# Minibinder mutations against a DUF7448 domain-containing protein

The target is a DUF7448 domain-containing protein.

Target sequence: MTRTIELPDYYEPDWENGRYGSLEELKELLLHKRITEWDKDHLLLEDGTKVAIKMSESDCCAHAGGEFKNVQLDAVITDVKFGEPNKFDNGDGTTCQNTVTIYHNQNPIALAECEANDGNGGYYYSVASLVIGEIHFPVAEA

Starting binder sequence: QTREEIERRMEELEIRFHARRDPIAAIIQADPANDPARQEYRDLRRAFHAEMHPLMAELAAAQ

The predicted pose of the binder on its target:
Amino acid sequence: MTRTIELPDYYEPDWENGRYGSLEELKELLLHKRITEWDKDHLLLEDGTKVAIKMSESDCCAHAGGEFKNVQLDAVITDVKFGEPNKFDNGDGTTCQNTVTIYHNQNPIALAECEANDGNGGYYYSVASLVIGEIHFPVAEA
Amino acid sequence: QTREEIERRMEELEIRFHARRDPIAAIIQADPANDPARQEYRDLRRAFHAEMHPLMAELAAAQ
Repeated sequence: MTRTIELPDYYEPDWENGRYGSLEELKELLLHKRITEWDKDHLLLEDGTKVAIKMSESDCCAHAGGEFKNVQLDAVITDVKFGEPNKFDNGDGTTCQNTVTIYHNQNPIALAECEANDGNGGYYYSVASLVIGEIHFPVAEA
Repeated sequence: QTREEIERRMEELEIRFHARRDPIAAIIQADPANDPARQEYRDLRRAFHAEMHPLMAELAAAQ
């Protein structure tokens, strides 16, 4: 009997096999490699590594996400830096924004802009991450 | 029970939640990759919502 599996349109993390990772782990996965393809949702490296922006956690109406921007292909990655979280009152709760910048020497060659909110009345929680395989690197959370 | 009684119960629940959440959030802020702390926070949020959602329903019905 042939089994058909349909994937959902949205991301659902597998926390039985997944975990959060550190900046040092992220660097180990990215440094000395080149970006060969991209869109707003992912980068693809020359070794097949895919870096995606995903909502790692969400309660109810809280939402998190982001986009890659300003990507330059084929430059060697030499550093990865997180920005400073910017939290502000969004009228009904809190929004957090943050960035990750990928560098070739002193030149930015990719930018991830992420944001997360804590939902209606600030009761909830969300996390936007860079995701490689099952390892989540949190960027913005609220 | 009245709207005021339901709202008091919700406020008391929020106070208990924050008192338990704040130490965990500090651990996560210092080490965002601390999986045990992240899991403890998920469990705490799940417990909080399990108590809070029925109160929200009671409040809506009291109007």

All structures and effects on binding described here are computer predictions, not measurements.

## 1. R38Y and R45P

The starting binder is the first parent, and both mutations fall in its second helix. R38 lies against target Y20, hydrogen-bonds to Y125 and forms a salt bridge with E141, while R45 pairs with target E57 and D59 and touches Y125.

The design is a much poorer predicted binder, with no reliable placement on the target. Lost charge pairing and a helix-disrupting proline are both plausible causes.

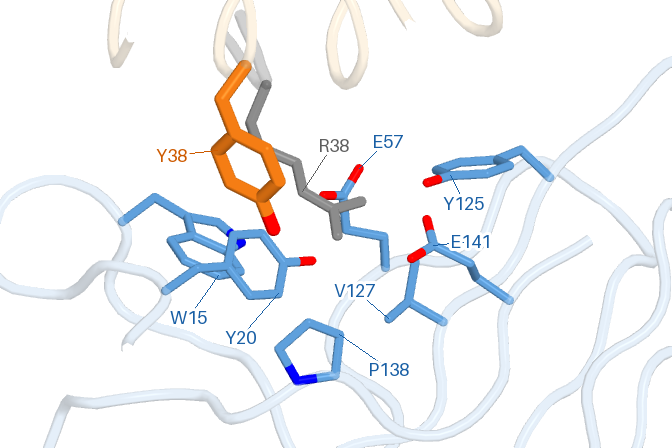
R38Y overlaid on the parent's pose near target Y20, Y125 and E141, with the old side chain gray, the new one orange and target residues blue. Only one of the repeated predictions is pictured each time, with dashes for its possible hydrogen bonds; the text goes by what most predictions agree on, which may be fewer bonds.

## 2. A33N and R38K

A33, in the binder's loop, rests against target Y20 and G21. It becomes asparagine, while lysine replaces R38, the partner of target E141.

Predicted binding is far poorer, and the complex is too uncertain to assign contacts. Keeping a positive charge at position 38 is not enough in this pairing, though either mutation could be responsible.

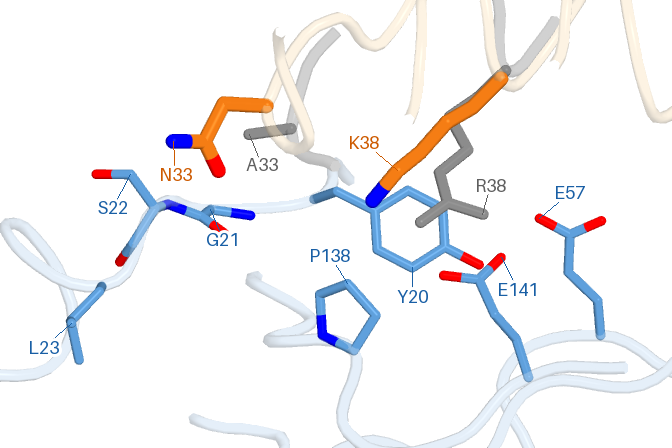
R38K and A33N overlaid on the parent's pose, with target Y20, G21 and E141.

## 3. R38K and R45K

Lysines replace the two arginines that reach target E141, E57 and D59, preserving the binder's charge.

This is a much poorer predicted binder, and no dependable binding geometry emerges. At least one site probably needs arginine's longer reach or its flat guanidinium group, which can donate several hydrogen bonds and lie against tyrosine rings.

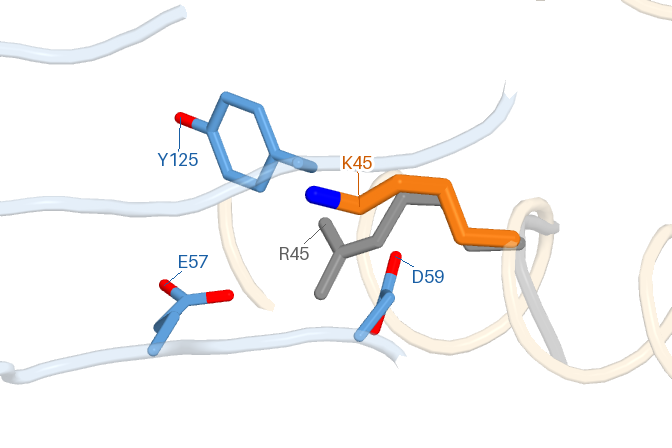
R45K overlaid on the parent's pose, with target E57, D59 and Y125.

## 4. A25L

A25, in the binder's first helix, has no consistent contact with the target.

Leucine here gives a better predicted binder, which becomes the parent. L25 also lacks a consistent target contact in this model, so the contacts do not explain the gain.

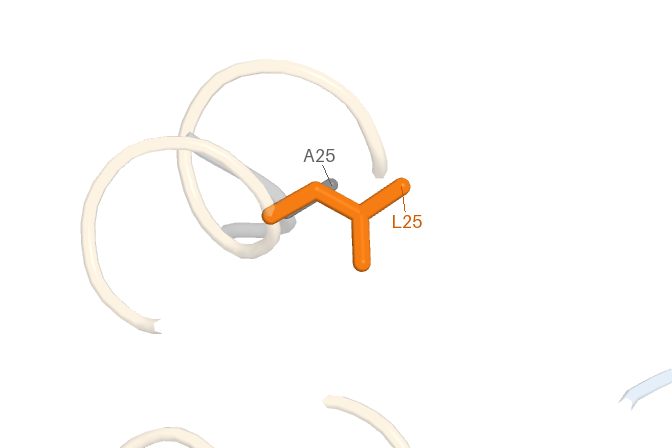
A25L, with no target residue near enough to draw.

## 5. I28F and Y41H

I28, in the first helix, only grazes target E141. Y41, in the second, lies against target Y125.

The design is a better predicted binder, and both mutations are kept. F28 brushes target Y125, and H41 maintains the packing on that ring. Binder H49 gains contact with target D59 and a hydrogen bond to the Y123 backbone, binder M52 meets target Y123, and binder R38 loses its hydrogen bond to Y125. The smaller ring at position 41 may let the helix settle differently, but neither mutation is tested alone.

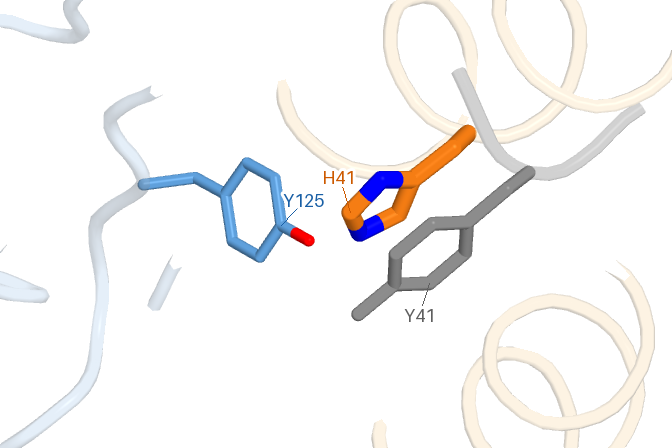
Y41H beside target Y125.

## 6. F28L and D35N

The parent's F28 makes only glancing contact with target Y125. D35, early in the second helix, touches target R19 and hydrogen-bonds to the Y20 backbone.

Together the mutations make a better predicted binder and the new parent. L28 has no persistent target contact, while N35 keeps the aspartate's interactions and adds packing against target Y20. Binder A33 trades target Y20 for S22. A neutral amide may suit this generally acidic target by keeping the hydrogen bond without the charge, although F28L could also contribute.

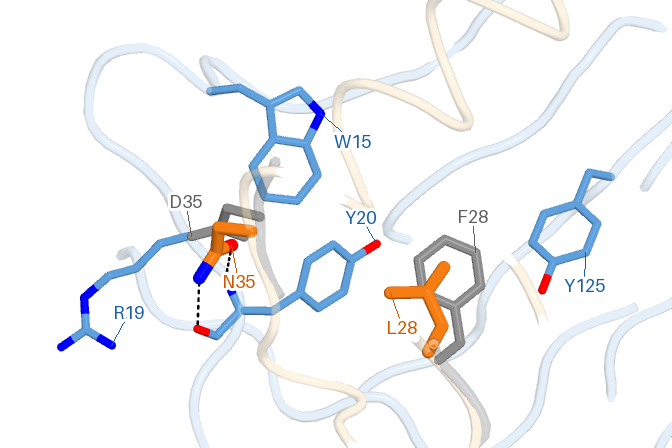
D35N and F28L, with target R19, Y20 and Y125.

## 7. R46Y

R46, in the second helix, leans on target Y10 and forms a salt bridge with E12.

With tyrosine, the design is a comparable predicted binder, and the parent stays. Y46 gives up both interactions and merely skims target D59, suggesting that this salt bridge adds little.

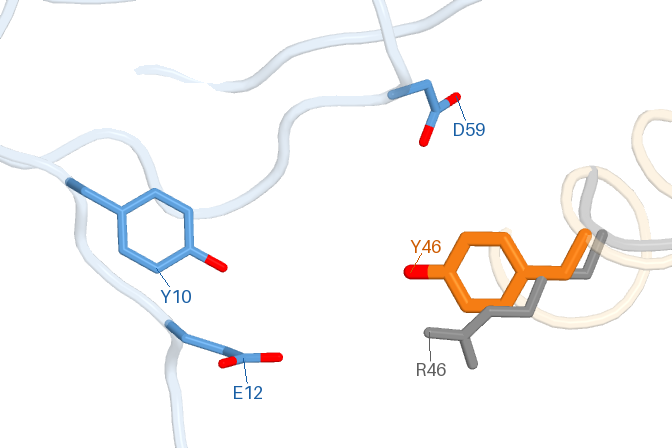
R46Y, with target Y10, E12 and D59.

## 8. E14Q and A33E

E14, in the first helix, touches and hydrogen-bonds to target Y123. The loop's A33 sits against target G21 and S22.

The result is a far poorer predicted binder. Q14 touches Y123 without the hydrogen bond, and E33 retains only S22. Binder H18 gains a hydrogen bond to the target G122 backbone, but binder N35, R42 and M52 lose contacts with target R19, E12 and Y123, respectively. The missing bond to Y123 or the larger, charged loop residue could account for the decline.

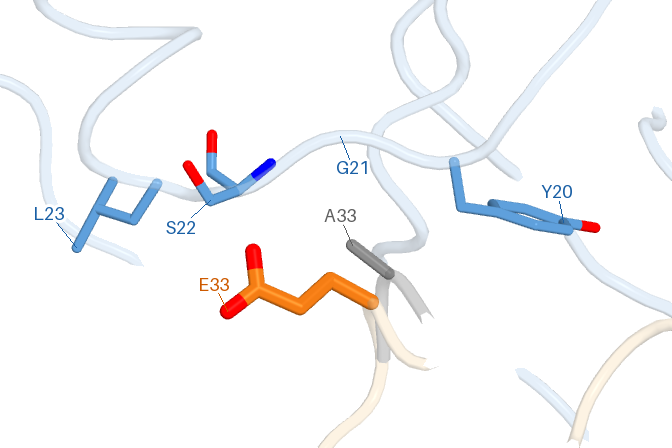
A33E, with target Y20, G21, S22 and L23.

## 9. A33L and R38Q

Leucine replaces the alanine beside target G21 and S22. Glutamine replaces the arginine that touches target Y20 and pairs with E141.

This design is a much poorer predicted binder and cannot be placed on the target with confidence. Glutamine cannot form the salt bridge, and leucine may crowd the loop contact, but their effects are not separable here.

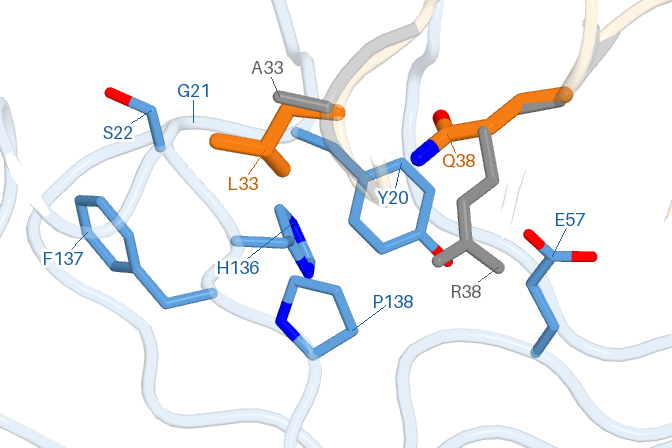
R38Q and A33L overlaid on the parent's pose, with target Y20, G21, S22 and P138.

## 10. H53M and M56V

Both sites lie late in the second helix. H53 contacts target L7 and P8 and hydrogen-bonds to Y124, whereas M56 has no regular partner in the parent.

Predicted binding is essentially unchanged, and neither mutation is kept. M53 lies against target Y123, V56 grazes the same ring, and binder R45 loses its packing against target D59. The new nonpolar contact may offset the loss of the histidine's interactions.

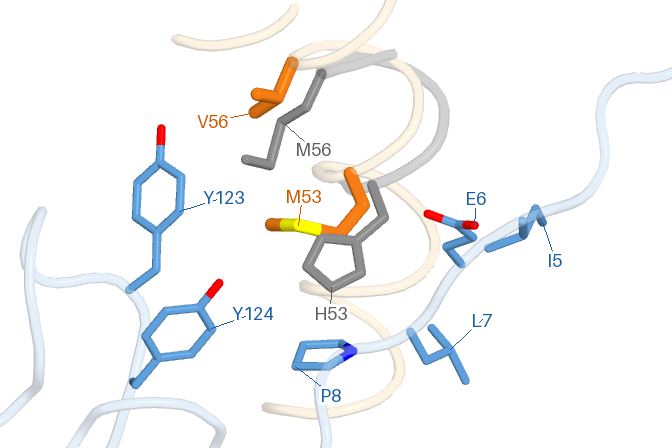
H53M and M56V, with target L7, P8, Y123 and Y124.

## 11. R45D

This mutation reverses the charge of R45, which forms salt bridges with target E57 and D59 and rests on Y125.

The design is a far poorer predicted binder. D45 scarcely reaches Y125, and both bridges disappear. Binder R42 and R46 also lose their bridges to target E12, although binder R21 gains contact with Y125. A short acidic side chain is probably a poor match for the target's two carboxylates.

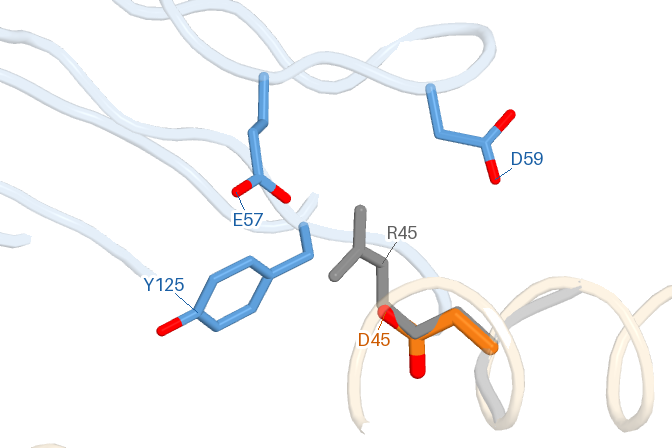
R45D, with target E57, D59 and Y125.

## 12. P32W

P32, in the binder's loop, makes only faint contact with target Y20 and P138.

Tryptophan yields a predicted binder on a par with the parent and is not carried forward. W32 lies against target Y20, P138 and E141, and binder Q29 gains a hydrogen bond to E141. However, binder A33 leaves target G21 and S22, and binder N35 leaves target R19. The loop appears to exchange one set of contacts for another of similar value.

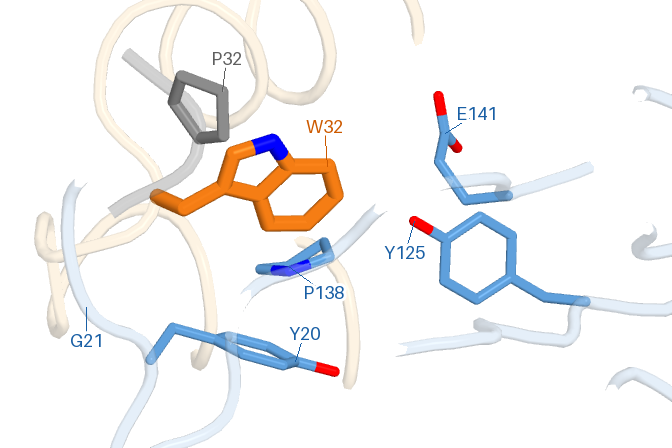
P32W, with target Y20, P138 and E141.

## 13. E14R and R38V

E14 hydrogen-bonds to target Y123, and R38 lies on target Y20 while pairing with E141.

Changing them produces a poorer predicted binder. R14 and V38 still touch their respective tyrosines, but the hydrogen bond and salt bridge are gone. So is a contact that binder L25 makes with target Y125 in the current parent. Packing alone may not replace the polar interactions, though the cost of each mutation is unresolved.

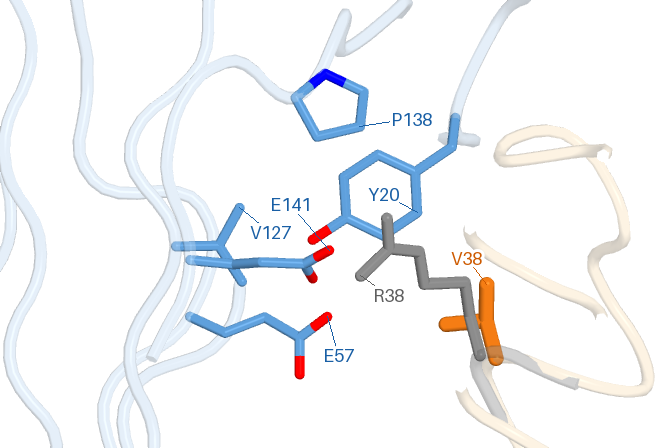
R38V, with target Y20, P138 and E141.

## 14. M10Q and H49D

M10, in the first helix, just reaches target Y123. H49, in the second, fits against target Y10, D59 and Y124 and hydrogen-bonds to Y10 and the Y123 backbone.

The design is a poorer predicted binder. Q10 has no lasting contact, and D49 touches and hydrogen-bonds to target Y123 only. Binder E14 loses that tyrosine as binder F17 gains it. Replacing a well-connected ring with an acid near target D59 is a likely cause, but M10Q may share the cost.

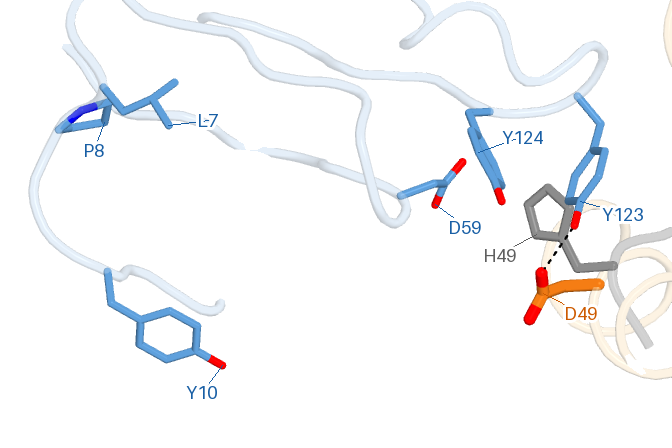
H49D, with target Y10, D59, Y123 and Y124.

## 15. R45E

Glutamate, one methylene longer than aspartate, replaces the arginine that contacts target E57, D59 and Y125.

Predicted binding is much poorer than the parent's. E45 still lies against Y125 but brings its negative charge close to D59. Binder H49 gains a hydrogen bond to D59, while binder L25, R42 and R46 each lose contacts. Since both acids fare badly, charge probably matters more here than simply reaching the tyrosine.

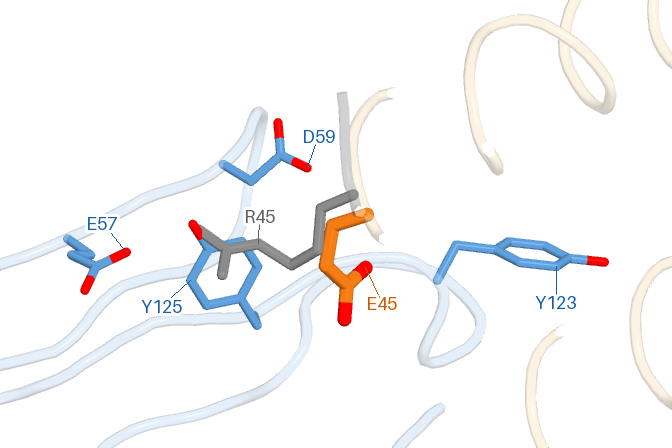
R45E, with target E57, D59 and Y125.

## 16. E14R and M52F

E14 and M52 touch target Y123 from different helices, and E14 also hydrogen-bonds to it.

The design is about as good a predicted binder as the parent, which is retained. F52 keeps the packing on Y123, R14 hardly touches it, and binder F48 loses contact with it. The E14 hydrogen bond seems dispensable unless F52 compensates for it, which points tentatively to R38V as the costlier mutation in design 13.

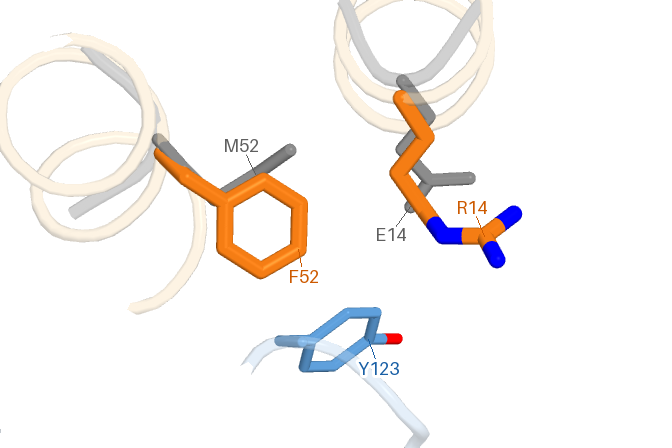
E14R and M52F around target Y123.

## 17. R42G and R45A

R42 pairs with target E12 and E57 and lies against W15. One helical turn along, R45 engages target E57, D59 and Y125.

Removing both arginines gives a far poorer predicted binder, which shifts on the target. A45 now meets target Y11, which G42 only brushes. Binder R46 loses target Y10 and E12, and binder H49 loses its hydrogen bond to Y10. The salt bridges probably help position the helix, and glycine may also destabilize it.

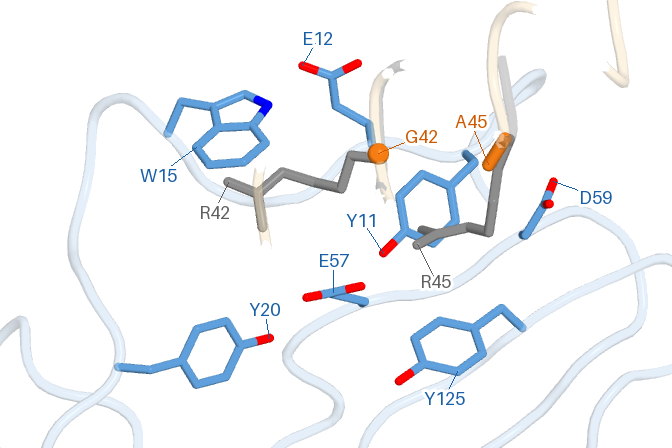
R45A and R42G, with target Y11, E12, W15, E57 and D59.

## 18. A33E

Glutamate replaces the loop alanine that rests on target G21 and S22, this time without a second mutation.

The design is a much poorer predicted binder and sits differently on the target. E33 only skims target S22 and L23, and binder N35, R42 and H49 lose interactions, while binder F17 and R21 pick up target Y123 and G122. A33E is thus enough to cause a large decline like that in design 8. This close approach to the target's loop probably cannot accommodate the added bulk, the charge, or both.

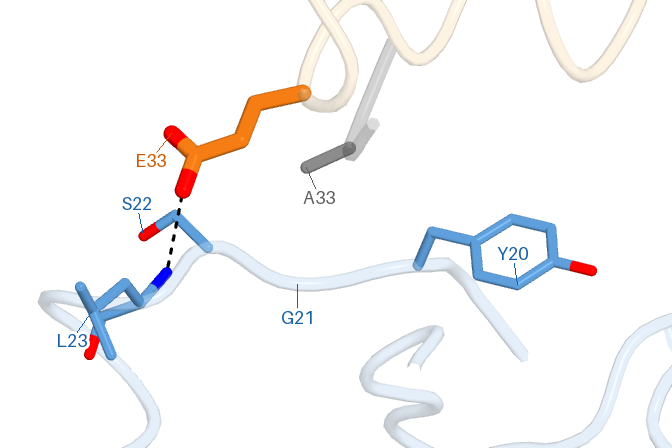
A33E beside target Y20, G21, S22 and L23.

## 19. R42Y

Tyrosine replaces the second-helix arginine that bridges target E12 and E57 and touches W15.

The design is a similar predicted binder, so the parent stands. Y42 hydrogen-bonds to E12 and keeps the W15 contact. Binder R38 and Q39 also gain contact with W15, while binder R46 loses its bridge to E12. Hydrogen bonding and extra packing may make up for the lost charge pairs.

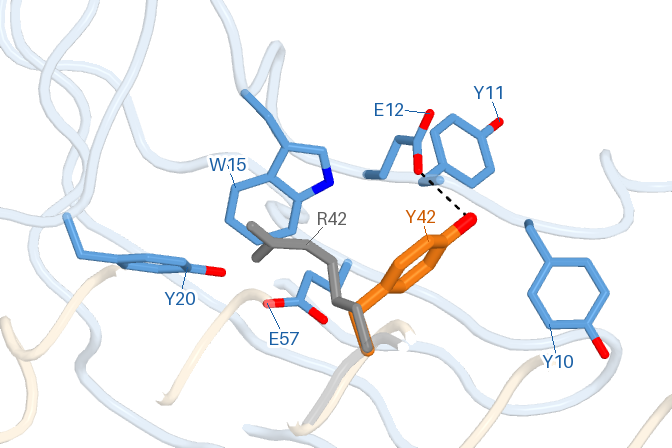
R42Y, with target E12, W15 and E57.

## The final design

Design 6 is the best overall and a far better predicted binder than the start, with a confidently modelled interface. It carries A25L, I28L (by way of phenylalanine), D35N and Y41H.

Final binder sequence: QTREEIERRMEELEIRFHARRDPILAILQADPANNPARQEHRDLRRAFHAEMHPLMAELAAAQ

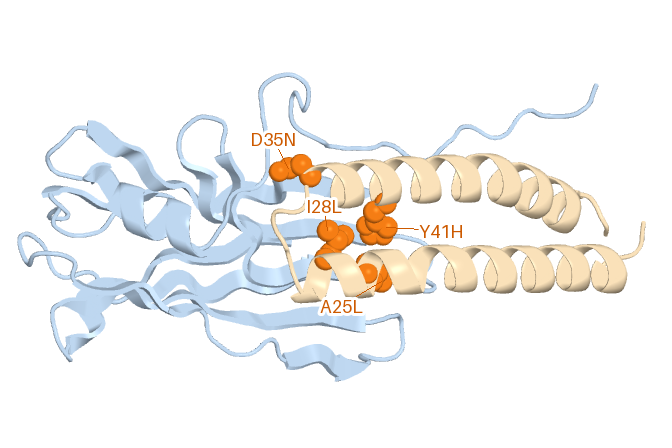
The final complex, with the target pale blue, the binder pale orange and side chains that differ from the start as orange spheres.

## What this target wants from a binder

The predictions favor a helix that offers arginines to the target's acidic residues while packing against its tyrosines. The clearest case is binder R45, facing target E57, D59 and Y125. Binder R38, at target Y20 and E141, also appears important, although it is only ever changed alongside another residue. A pair of lysines does not substitute for these two arginines.

The favored loop keeps a small alanine at position 33 against target G21 and S22. Paired mutations give more tentative support to a neutral N35 at the target Y20 backbone, H41 against target Y125, and H49 among target Y10, D59, Y123 and Y124. Leucine at position 25 improves predicted binding on its own and touches target Y125 in the final model.

Binder positions 32, 42 and 46 accept the aromatic residues tried, and the pairs E14R/M52F and H53M/M56V are tolerated, all without a predicted gain. The predictions argue most directly against acids at positions 33 and 45, and less directly against an acid at 49, other larger residues at 33, and proline or glycine within the second helix.